Fitting a small helical binder to a putative quinol monooxygenase

How does a protein hold on to a surface made largely of leucine, valine, proline, alanine and glycine? Such a patch offers few charges to pair with, so a partner has to work with nonpolar shape, exposed backbone and the polar groups at the rim. That is the problem posed by this site on a putative quinol monooxygenase from Microbacteriaceae. Every structure and outcome here is computed, and none is measured.

Target sequence: MPTEIITLTVQPGRRAEFLQKVAETGPAYLAQPGVQSARFFTQIDDDDSVLGVIDWASKADLEAAVASPAGQSFLGAIGPLLAGAPAMRLGEAVPA

Starting binder, 81 residues: SKSLEEKIDEFIEKMVKQTKAISLKYFYYFAKGFVKEEGSKKAFKDWANRFADDFLDEKEREEIRQFERELIKIFEEEEKQ

Predicted complex (target, then binder):
């Protein structure tokens, strides 16, 4: 069960607008099959960054969600507001 | 006849189908949203180059530059009509 850890760097001064797009389009994307949990954070000490942690049932579910109409809508809404490429990593949880 | 938007959507879907890299799939769908919102050849070129500069993998950077060149060509063909 991969966890997606992502840092989204937003164009200076546009984080509030970015969060509005997330509120408008994010719920449909995060309702796609295989989303187990999702949390987003405004980064402390970096006014231009948003952090995301999404647990997926599988990598295939992540890929399908990205390609879905909801995923295209979400990514298309936030993409214009990004300052550059997101830093994204996928990892497997280590049992505690 | 196909609109500029339809031509761009078809091109982006082709590129998404051809790539396995999740980061590139994200980029292509970001670009789809960018083109619909901005519609400017210069603004798109500047935006796409910022994304390419952030990629560490030379192959991924080259794929973004190739995508940029092909999308610009679609814009230019539409301007001639």
């Amino acid at each position: 069960m991969p966890t997606e850890i992502i840092t989204l760097t937003v164009q200076p001064g546009r984080r509030a607008e970015f969060l509005q797009k997330v509120a408008e389009t994010g719920p449909a994307y995060l309702a796609q099959p295989g989303v187990q949990s999702a949390r987003f954070f405004t980064q402390i000490d970096d006014d231009d960054s948003v952090l995301g942690v999404i647990d997926w049932a599988s990598k295939a579910d992540l890929e399908a969600a990205v390609a879905s109409p909801a995923g295209q809508s979400f990514l298309g809404a936030i993409g214009p507001l990004l300052a550059g490429a997101p830093a994204m990593r996928l990892g497997e949880a280590v049992p505690a | 006849s196909k609109s500029l938007e339809e031509k761009i959507d078809e091109f982006i879907e082709k590129m998404v189908k051809q790539t396995k890299a999740i980061s590139l799939k994200y980029f292509y769908y970001f670009a789809k949203g960018f083109v619909k919102e901005e519609g400017s050849k210069k603004a798109f070129k500047d935006w796409a180059n910022r994304f390419a500069d952030d990629f560490l993998d030379e192959k991924e950077r080259e794929e973004i530059r190739q995508f940029e060149r092909e999308l610009i060509k679609i814009f230019e063909e539409e301007e001639k009509q």

The binder meets the target mainly with its second and third helices. Each step makes replacements in the best design so far and is judged against it.

In the binder's third helix, Arg50 grazes the target's Gln11, Leu82 and Ala83, while Asp54 rests on Gly84 and Ala85 and hydrogen-bonds to the Ala85 backbone. Would you keep R50Y+D54L or drop it?

Prediction: drop it; binding suffers badly. The binder no longer settles into a reliable position. Leucine's side chain cannot hydrogen-bond, a plausible cause, though the two replacements cannot be separated.

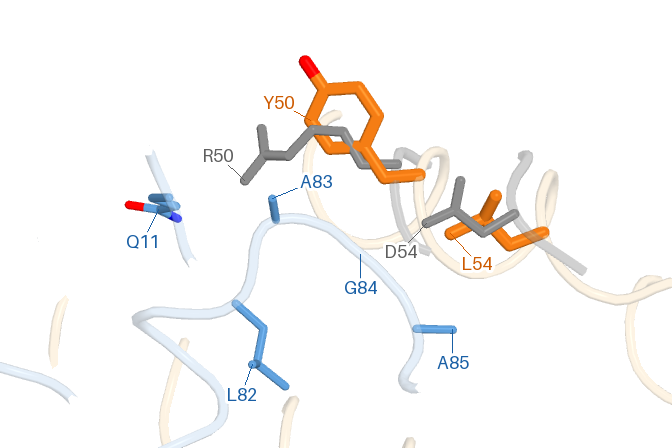
R50Y+D54L beside the target's Gln11 and Leu82 to Ala85, with old side chains gray, new ones orange and target residues blue. Dashes in these pictures mark polar contacts in a single prediction; only those that persist from model to model count as bonds in the text.

In the second helix, Lys25 brushes the target's Val66, and Gly33 lies lightly against its Gly76 and Pro80. Would K25I+G33A hurt how the binder sticks?

Prediction: yes, it hurts. Its placement becomes uncertain. Even a methyl group may crowd position 33, but the loss of lysine could equally be responsible.

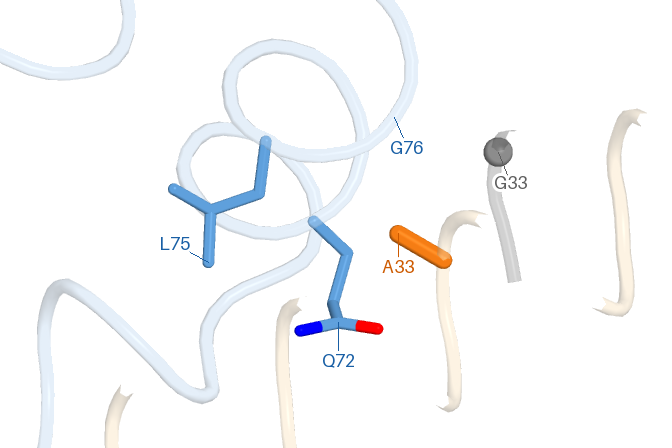
G33A near the target's Gln72, Leu75 and Gly76.

Is G33F+R50F a favourable change, putting rings where the binder only skims the target's Gly76 and Pro80 and its Gln11, Leu82 and Ala83?

Prediction: no, unfavourable. No convincing arrangement emerges. A light contact need not mean a vacant pocket, and either ring may lack room.

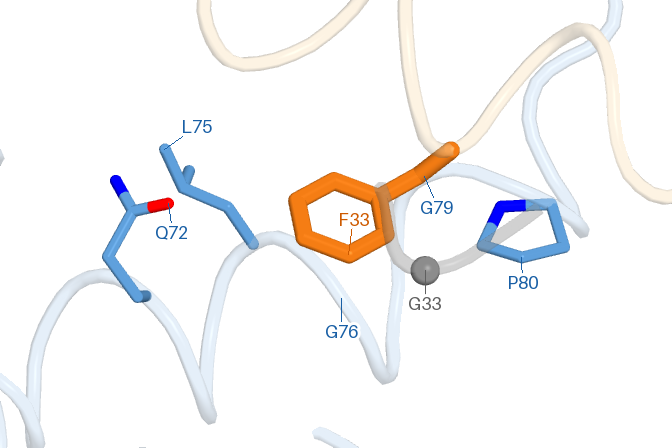
G33F with the target's Gln72, Leu75, Gly76, Gly79 and Pro80.

Glu13, in the binder's first helix, just reaches the target's Gln72. Do we keep E13M?

Prediction: drop it; binding weakens. Methionine makes the same faint contact, so the contacts do not explain the loss.

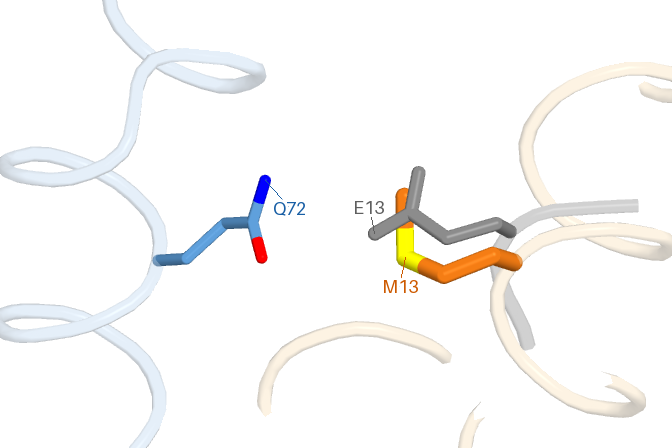
E13M beside the target's Gln72.

The binder's Phe30, in the second helix, nestles among the target's Leu75, Ile78, Gly79, Leu82 and Pro86. Would F30H do harm?

Prediction: yes, a great deal. The binder cannot be placed with confidence. Histidine's smaller, polar ring probably pays to shed water and finds few hydrogen-bond partners in this oily hollow.

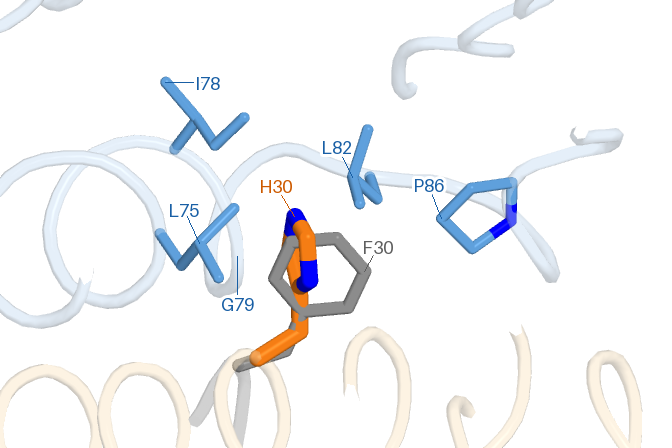
F30H among the target's Leu75, Ile78, Gly79, Leu82 and Pro86.

Trp47, in the binder's third helix, hydrogen-bonds to the backbone of the target's Gly79. Could you say whether W47Y is favourable?

Prediction: it is unfavourable. Tyrosine only grazes Gly79 and Leu82, and the bond is gone. Its hydroxyl apparently cannot stand in for tryptophan's ring NH, which sits at a different reach and angle.

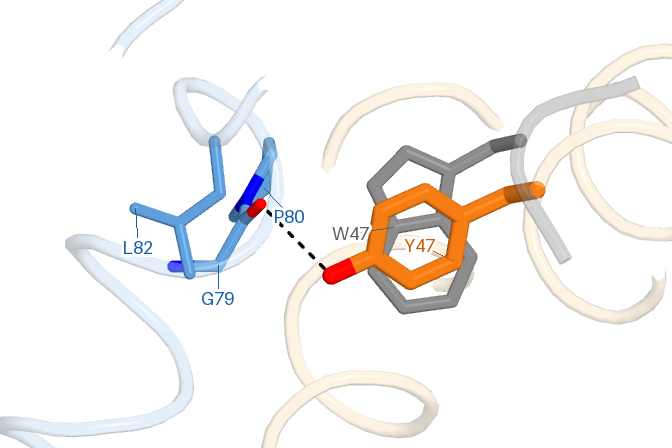
W47Y near the target's Gly79, Pro80 and Leu82.

The binder's Lys32 hydrogen-bonds to the target's Gln72, and its neighbour Gly33 skims the target's Gly76 and Pro80. Keep K32Q+G33Y, or drop it?

Prediction: drop it; binding falls sharply. There is no dependable fit to inspect. Every enlargement of Gly33 has fared poorly, suggesting tight space, yet each came with another replacement.

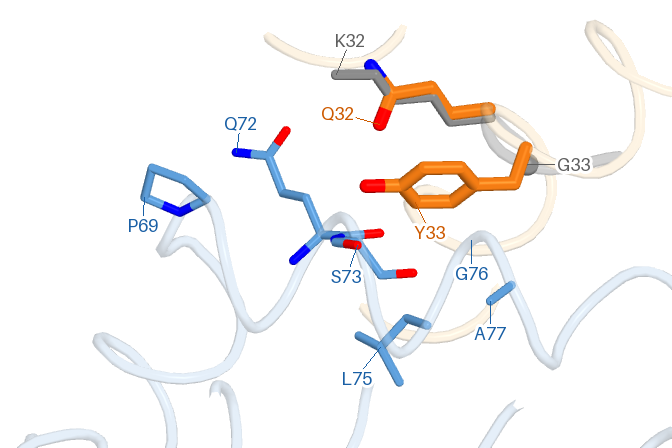
K32Q+G33Y laid onto the earlier design's pose, with the target's Pro69, Gln72, Ser73, Leu75, Gly76 and Ala77.

Would E13N+F30L hurt, given Glu13's glancing contact with the target's Gln72 and Phe30's seat in the hollow between its Leu75 and Pro86?

Prediction: yes, it hurts. Asn13 makes no lasting contact, and Leu30 keeps Leu75, Leu82 and Pro86 but loses Ile78 and Gly79. Leucine may be too short to fill the hollow, although position 13 could share the blame.

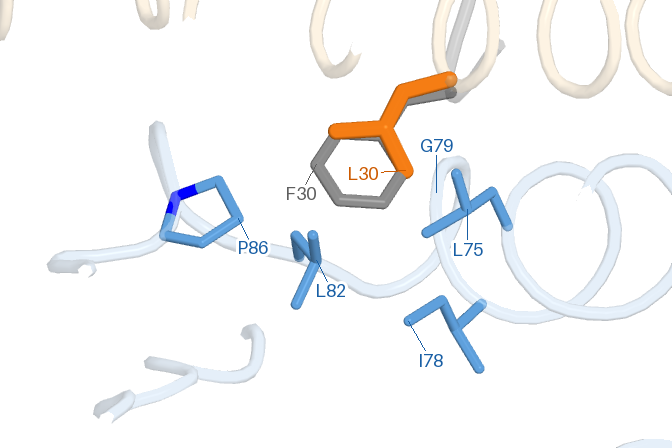
F30L with the target's Leu75, Ile78, Gly79, Leu82 and Pro86.

Phe55, in the loop after the binder's third helix, leans on the target's Ala85. Is F55Y favourable?

Prediction: neutral, neither helpful nor harmful. Tyrosine leans on Ala85 too, and its extra hydroxyl presumably faces water.

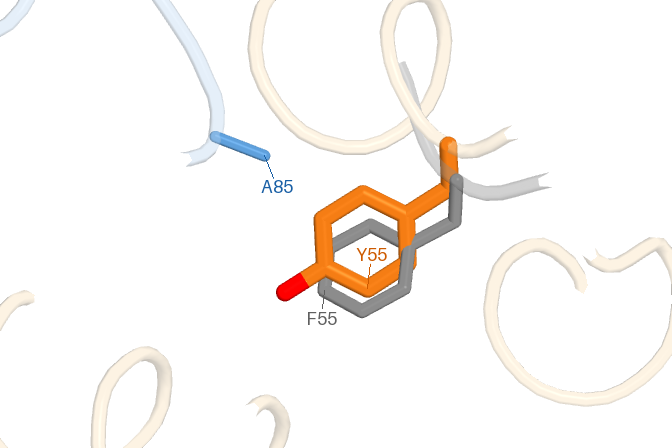
F55Y against the target's Ala85.

Return to the binder's Asp54, which lies on the target's Gly84 and Ala85 and bonds to the Ala85 backbone. Would you keep D54N?

Prediction: drop it; binding suffers. The binder's position becomes doubtful. Asparagine is nearly the same size, so the charged carboxylate, a stronger hydrogen-bond acceptor, seems to matter.

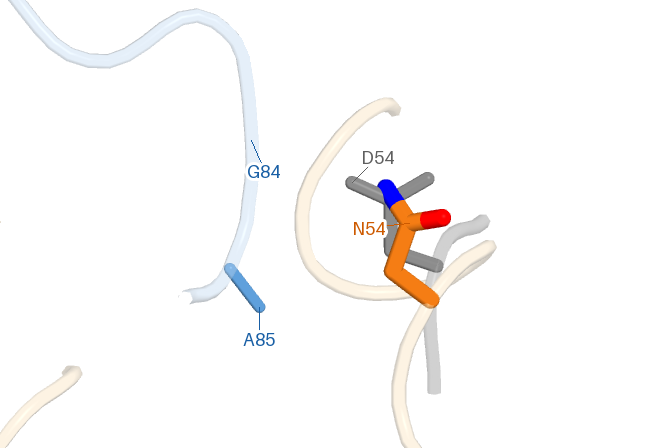
D54N beside the target's Gly84 and Ala85.

Would R50N hurt, shortening the binder side chain that brushes the target's Gln11, Leu82 and Ala83?

Prediction: no, it should help greatly. Asn50 lightly touches Ala83 and Gly84, and the binder's Trp47 now packs against Gly79 as well as bonding to it. A compact, neutral residue may let the helix sit more snugly against the target's loop. R50N is carried forward.

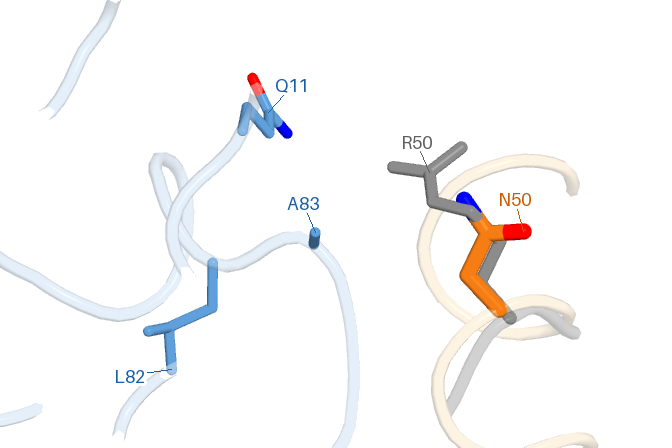
R50N near the target's Gln11, Leu82 and Ala83.

In the binder's second helix, Tyr29 covers the target's Val66, Ala67, Gln72 and Leu75, and Glu37 has rested on its Pro80. Is Y29E+E37N favourable?

Prediction: no, strongly unfavourable. No trustworthy complex forms. Trading a broad ring for a charge over mostly nonpolar surface is the likelier cause, though neither replacement is tried alone.

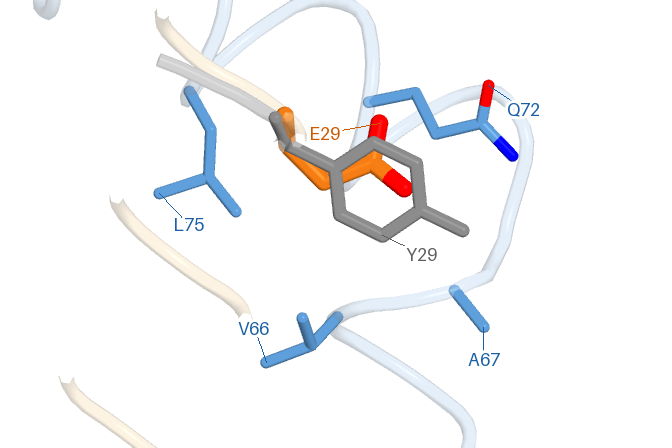
Y29E laid onto the earlier design's pose, with the target's Val66, Ala67, Gln72 and Leu75.

The binder's Asp54 still packs and hydrogen-bonds at the target's Ala85. D54E keeps the charge and adds a carbon; do we keep it?

Prediction: drop it; binding suffers greatly. Glu54 retains the bond but packs on Gly84 instead. The binder's Phe51 gains Pro86, while Trp47 loses its packing on Gly79. The longer arm may push the helix out of position, so length appears to matter as well as charge.

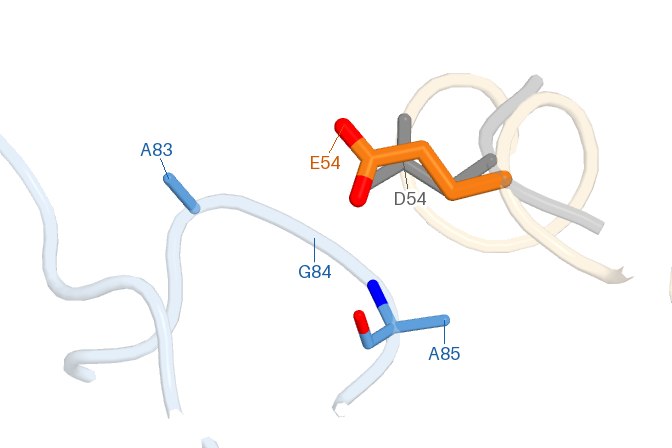
D54E with the target's Ala83, Gly84 and Ala85.

Tyr26, in the binder's second helix, hydrogen-bonds to the target's Glu4 and presses on its Val66, Leu75 and Met88. Would Y26F hurt?

Prediction: yes, severely. Phenylalanine keeps that packing but loses the bond, and the binder's Phe51 shifts from Leu82 to Pro86. The hydroxyl probably anchors the ring and satisfies a carboxylate that binding partly shields from water.

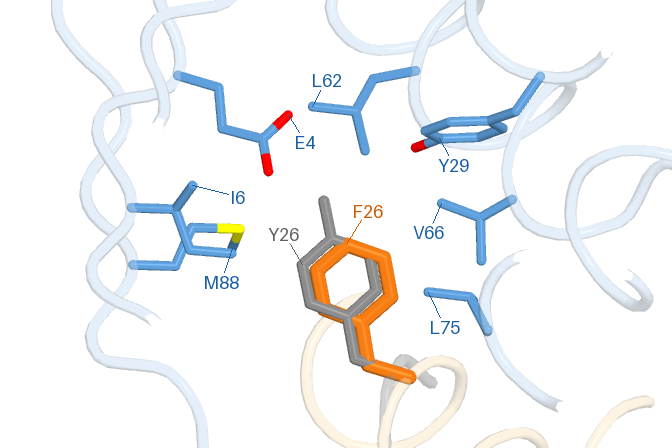
Y26F among the target's Glu4, Ile6, Tyr29, Leu62, Val66, Leu75 and Met88.

Phe51, in the binder's third helix, spans the target's Leu82, Gly84 and Ala85. Is F51L a change for the better?

Prediction: no, it is unfavourable. Leucine holds only Gly84. The binder's Asp54 loses both its bond and its packing at Ala85, and Tyr26 trades Met88 for Pro86. The flat ring seems to brace its neighbours as well as cover the loop.

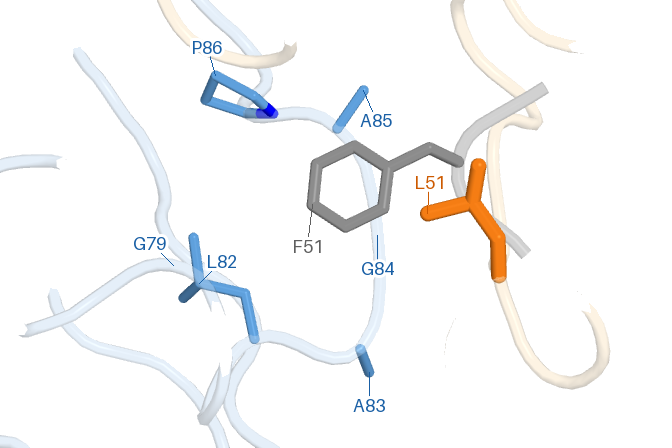
F51L beside the target's Gly79 and Leu82 to Pro86.

Ala21 sits in the loop before the binder's second helix and has no regular contact with the target. Keep A21S or drop it?

Prediction: keep it; binding improves. Serine makes no regular contact either, while the binder's Ile22 loses Glu63 and Tyr26 loses Met88, so contacts do not account for the gain. Serine often caps the start of a helix and may do so here. A21S joins the best design so far.

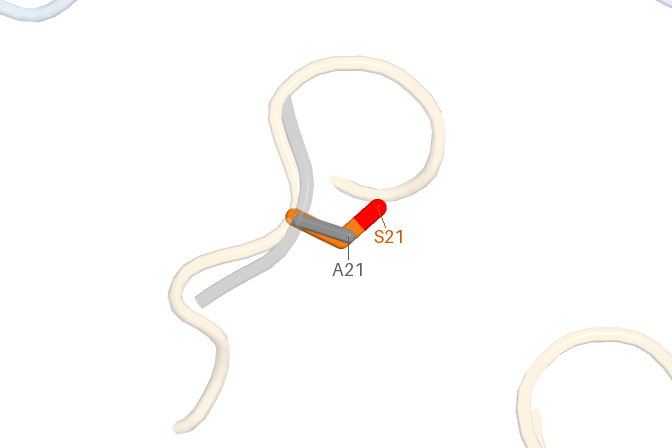
A21S, with no target residue near enough to be drawn.

The binder's Trp47 now both packs against the target's Gly79 and bonds to its backbone. Would W47F hurt?

Prediction: yes, heavily. The binder finds no assured resting place. Phenylalanine is smaller and has no hydrogen-bond donor; together with the tyrosine result, this suggests that an aromatic ring alone is not enough.

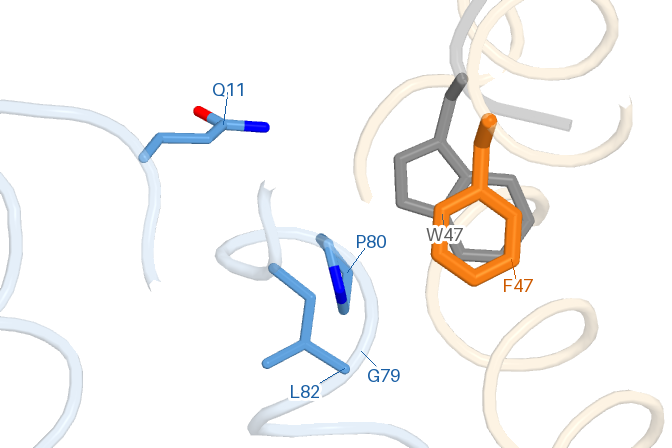
W47F near the target's Gln11, Gly79, Pro80 and Leu82.

Is Y26F+F51W favourable, with Tyr26 bonding to the target's Glu4 and touching Val66 and Leu75, and Phe51 lying across its Leu82, Gly84 and Ala85?

Prediction: no, very unfavourable. Phe26 gains Met88 but loses the Glu4 bond, and Trp51 moves onto Ala85 and Pro86. The binder's Ile22 regains Glu63, but Trp47 loses its hold on Gly79 and Asp54 its backbone bond. Y26F was already costly alone, so we can say only that the larger ring fails to rescue it and may disturb the third helix.

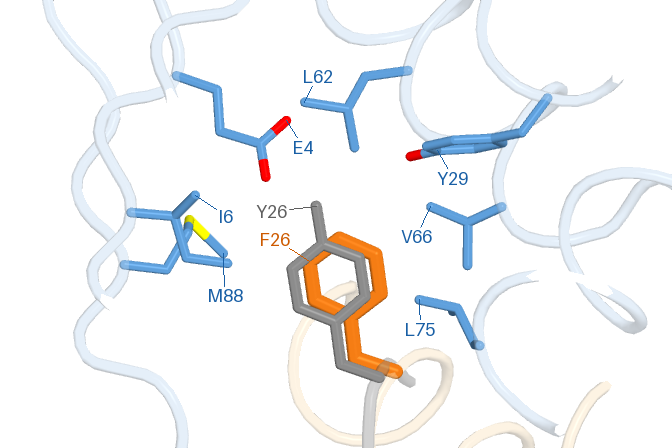
Y26F with the target's Glu4, Ile6, Tyr29, Leu62, Val66, Leu75 and Met88.

The binder's Phe30 fills the hollow of the target's Leu75, Ile78, Gly79, Leu82 and Pro86, while Leu71, in its fourth helix, has no steady contact with the target. Would you keep F30M+L71I?

Prediction: keep it; binding improves. Met30 preserves all of phenylalanine's contacts, Tyr26 regains Met88, and Phe51 adds Pro86. Methionine is nonpolar, unlike histidine, and longer and more pliable than leucine, which may suit the hollow. Ile71 stays clear of the target but could alter the binder's own packing, so the credit belongs to the pair. Both are kept.

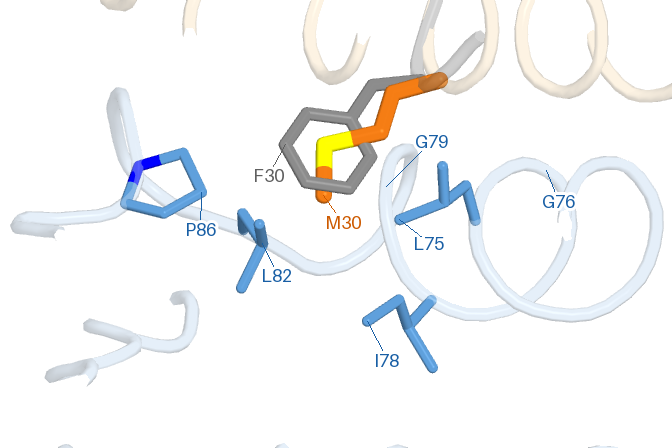
F30M among the target's Leu75, Gly76, Ile78, Gly79, Leu82 and Pro86.

The best design overall therefore carries A21S+F30M+R50N+L71I. It has a confidently modelled interface and is predicted to bind far better than the start.

Final binder: SKSLEEKIDEFIEKMVKQTKSISLKYFYYMAKGFVKEEGSKKAFKDWANNFADDFLDEKEREEIRQFEREIIKIFEEEEKQ

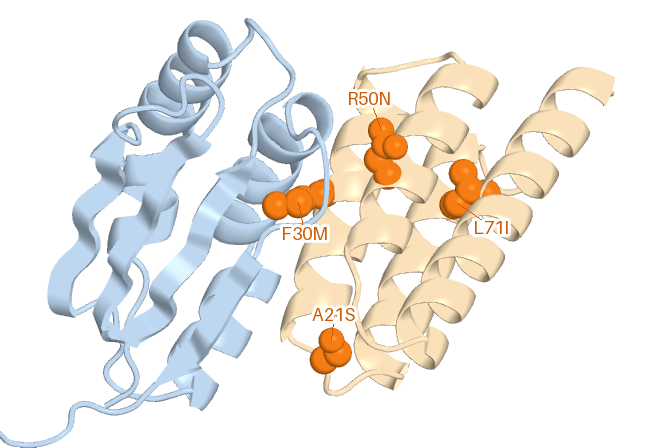
The whole final complex, target pale blue and binder pale orange, with side chains that differ from the start as orange spheres.

So what does this target want? The predictions favour a nonpolar centre with precisely placed hydrogen bonds around it. Binder position 30 suits a long or broad nonpolar side chain, methionine or phenylalanine. Tyr29 covers the patch around the target's Val66, and Phe51 covers the loop from Leu82 to Pro86. The favoured bonds run from Tyr26 to the target's Glu4, from Trp47 to its Gly79 backbone and from Asp54 to its Ala85 backbone. Ile22, Lys32 and Phe34 also contribute contacts, though none is tested alone.

At the edges, the predictions favour compact asparagine at 50, serine at 21 and glutamate at 13, and accept phenylalanine or tyrosine at 55. They argue against a polar ring at 30, a smaller side chain at 51 and even close substitutes at 26, 47 and 54. Less certainly, because those replacements came in pairs, they also discourage a charge at 29, a ring at 50 and anything larger than glycine at 33.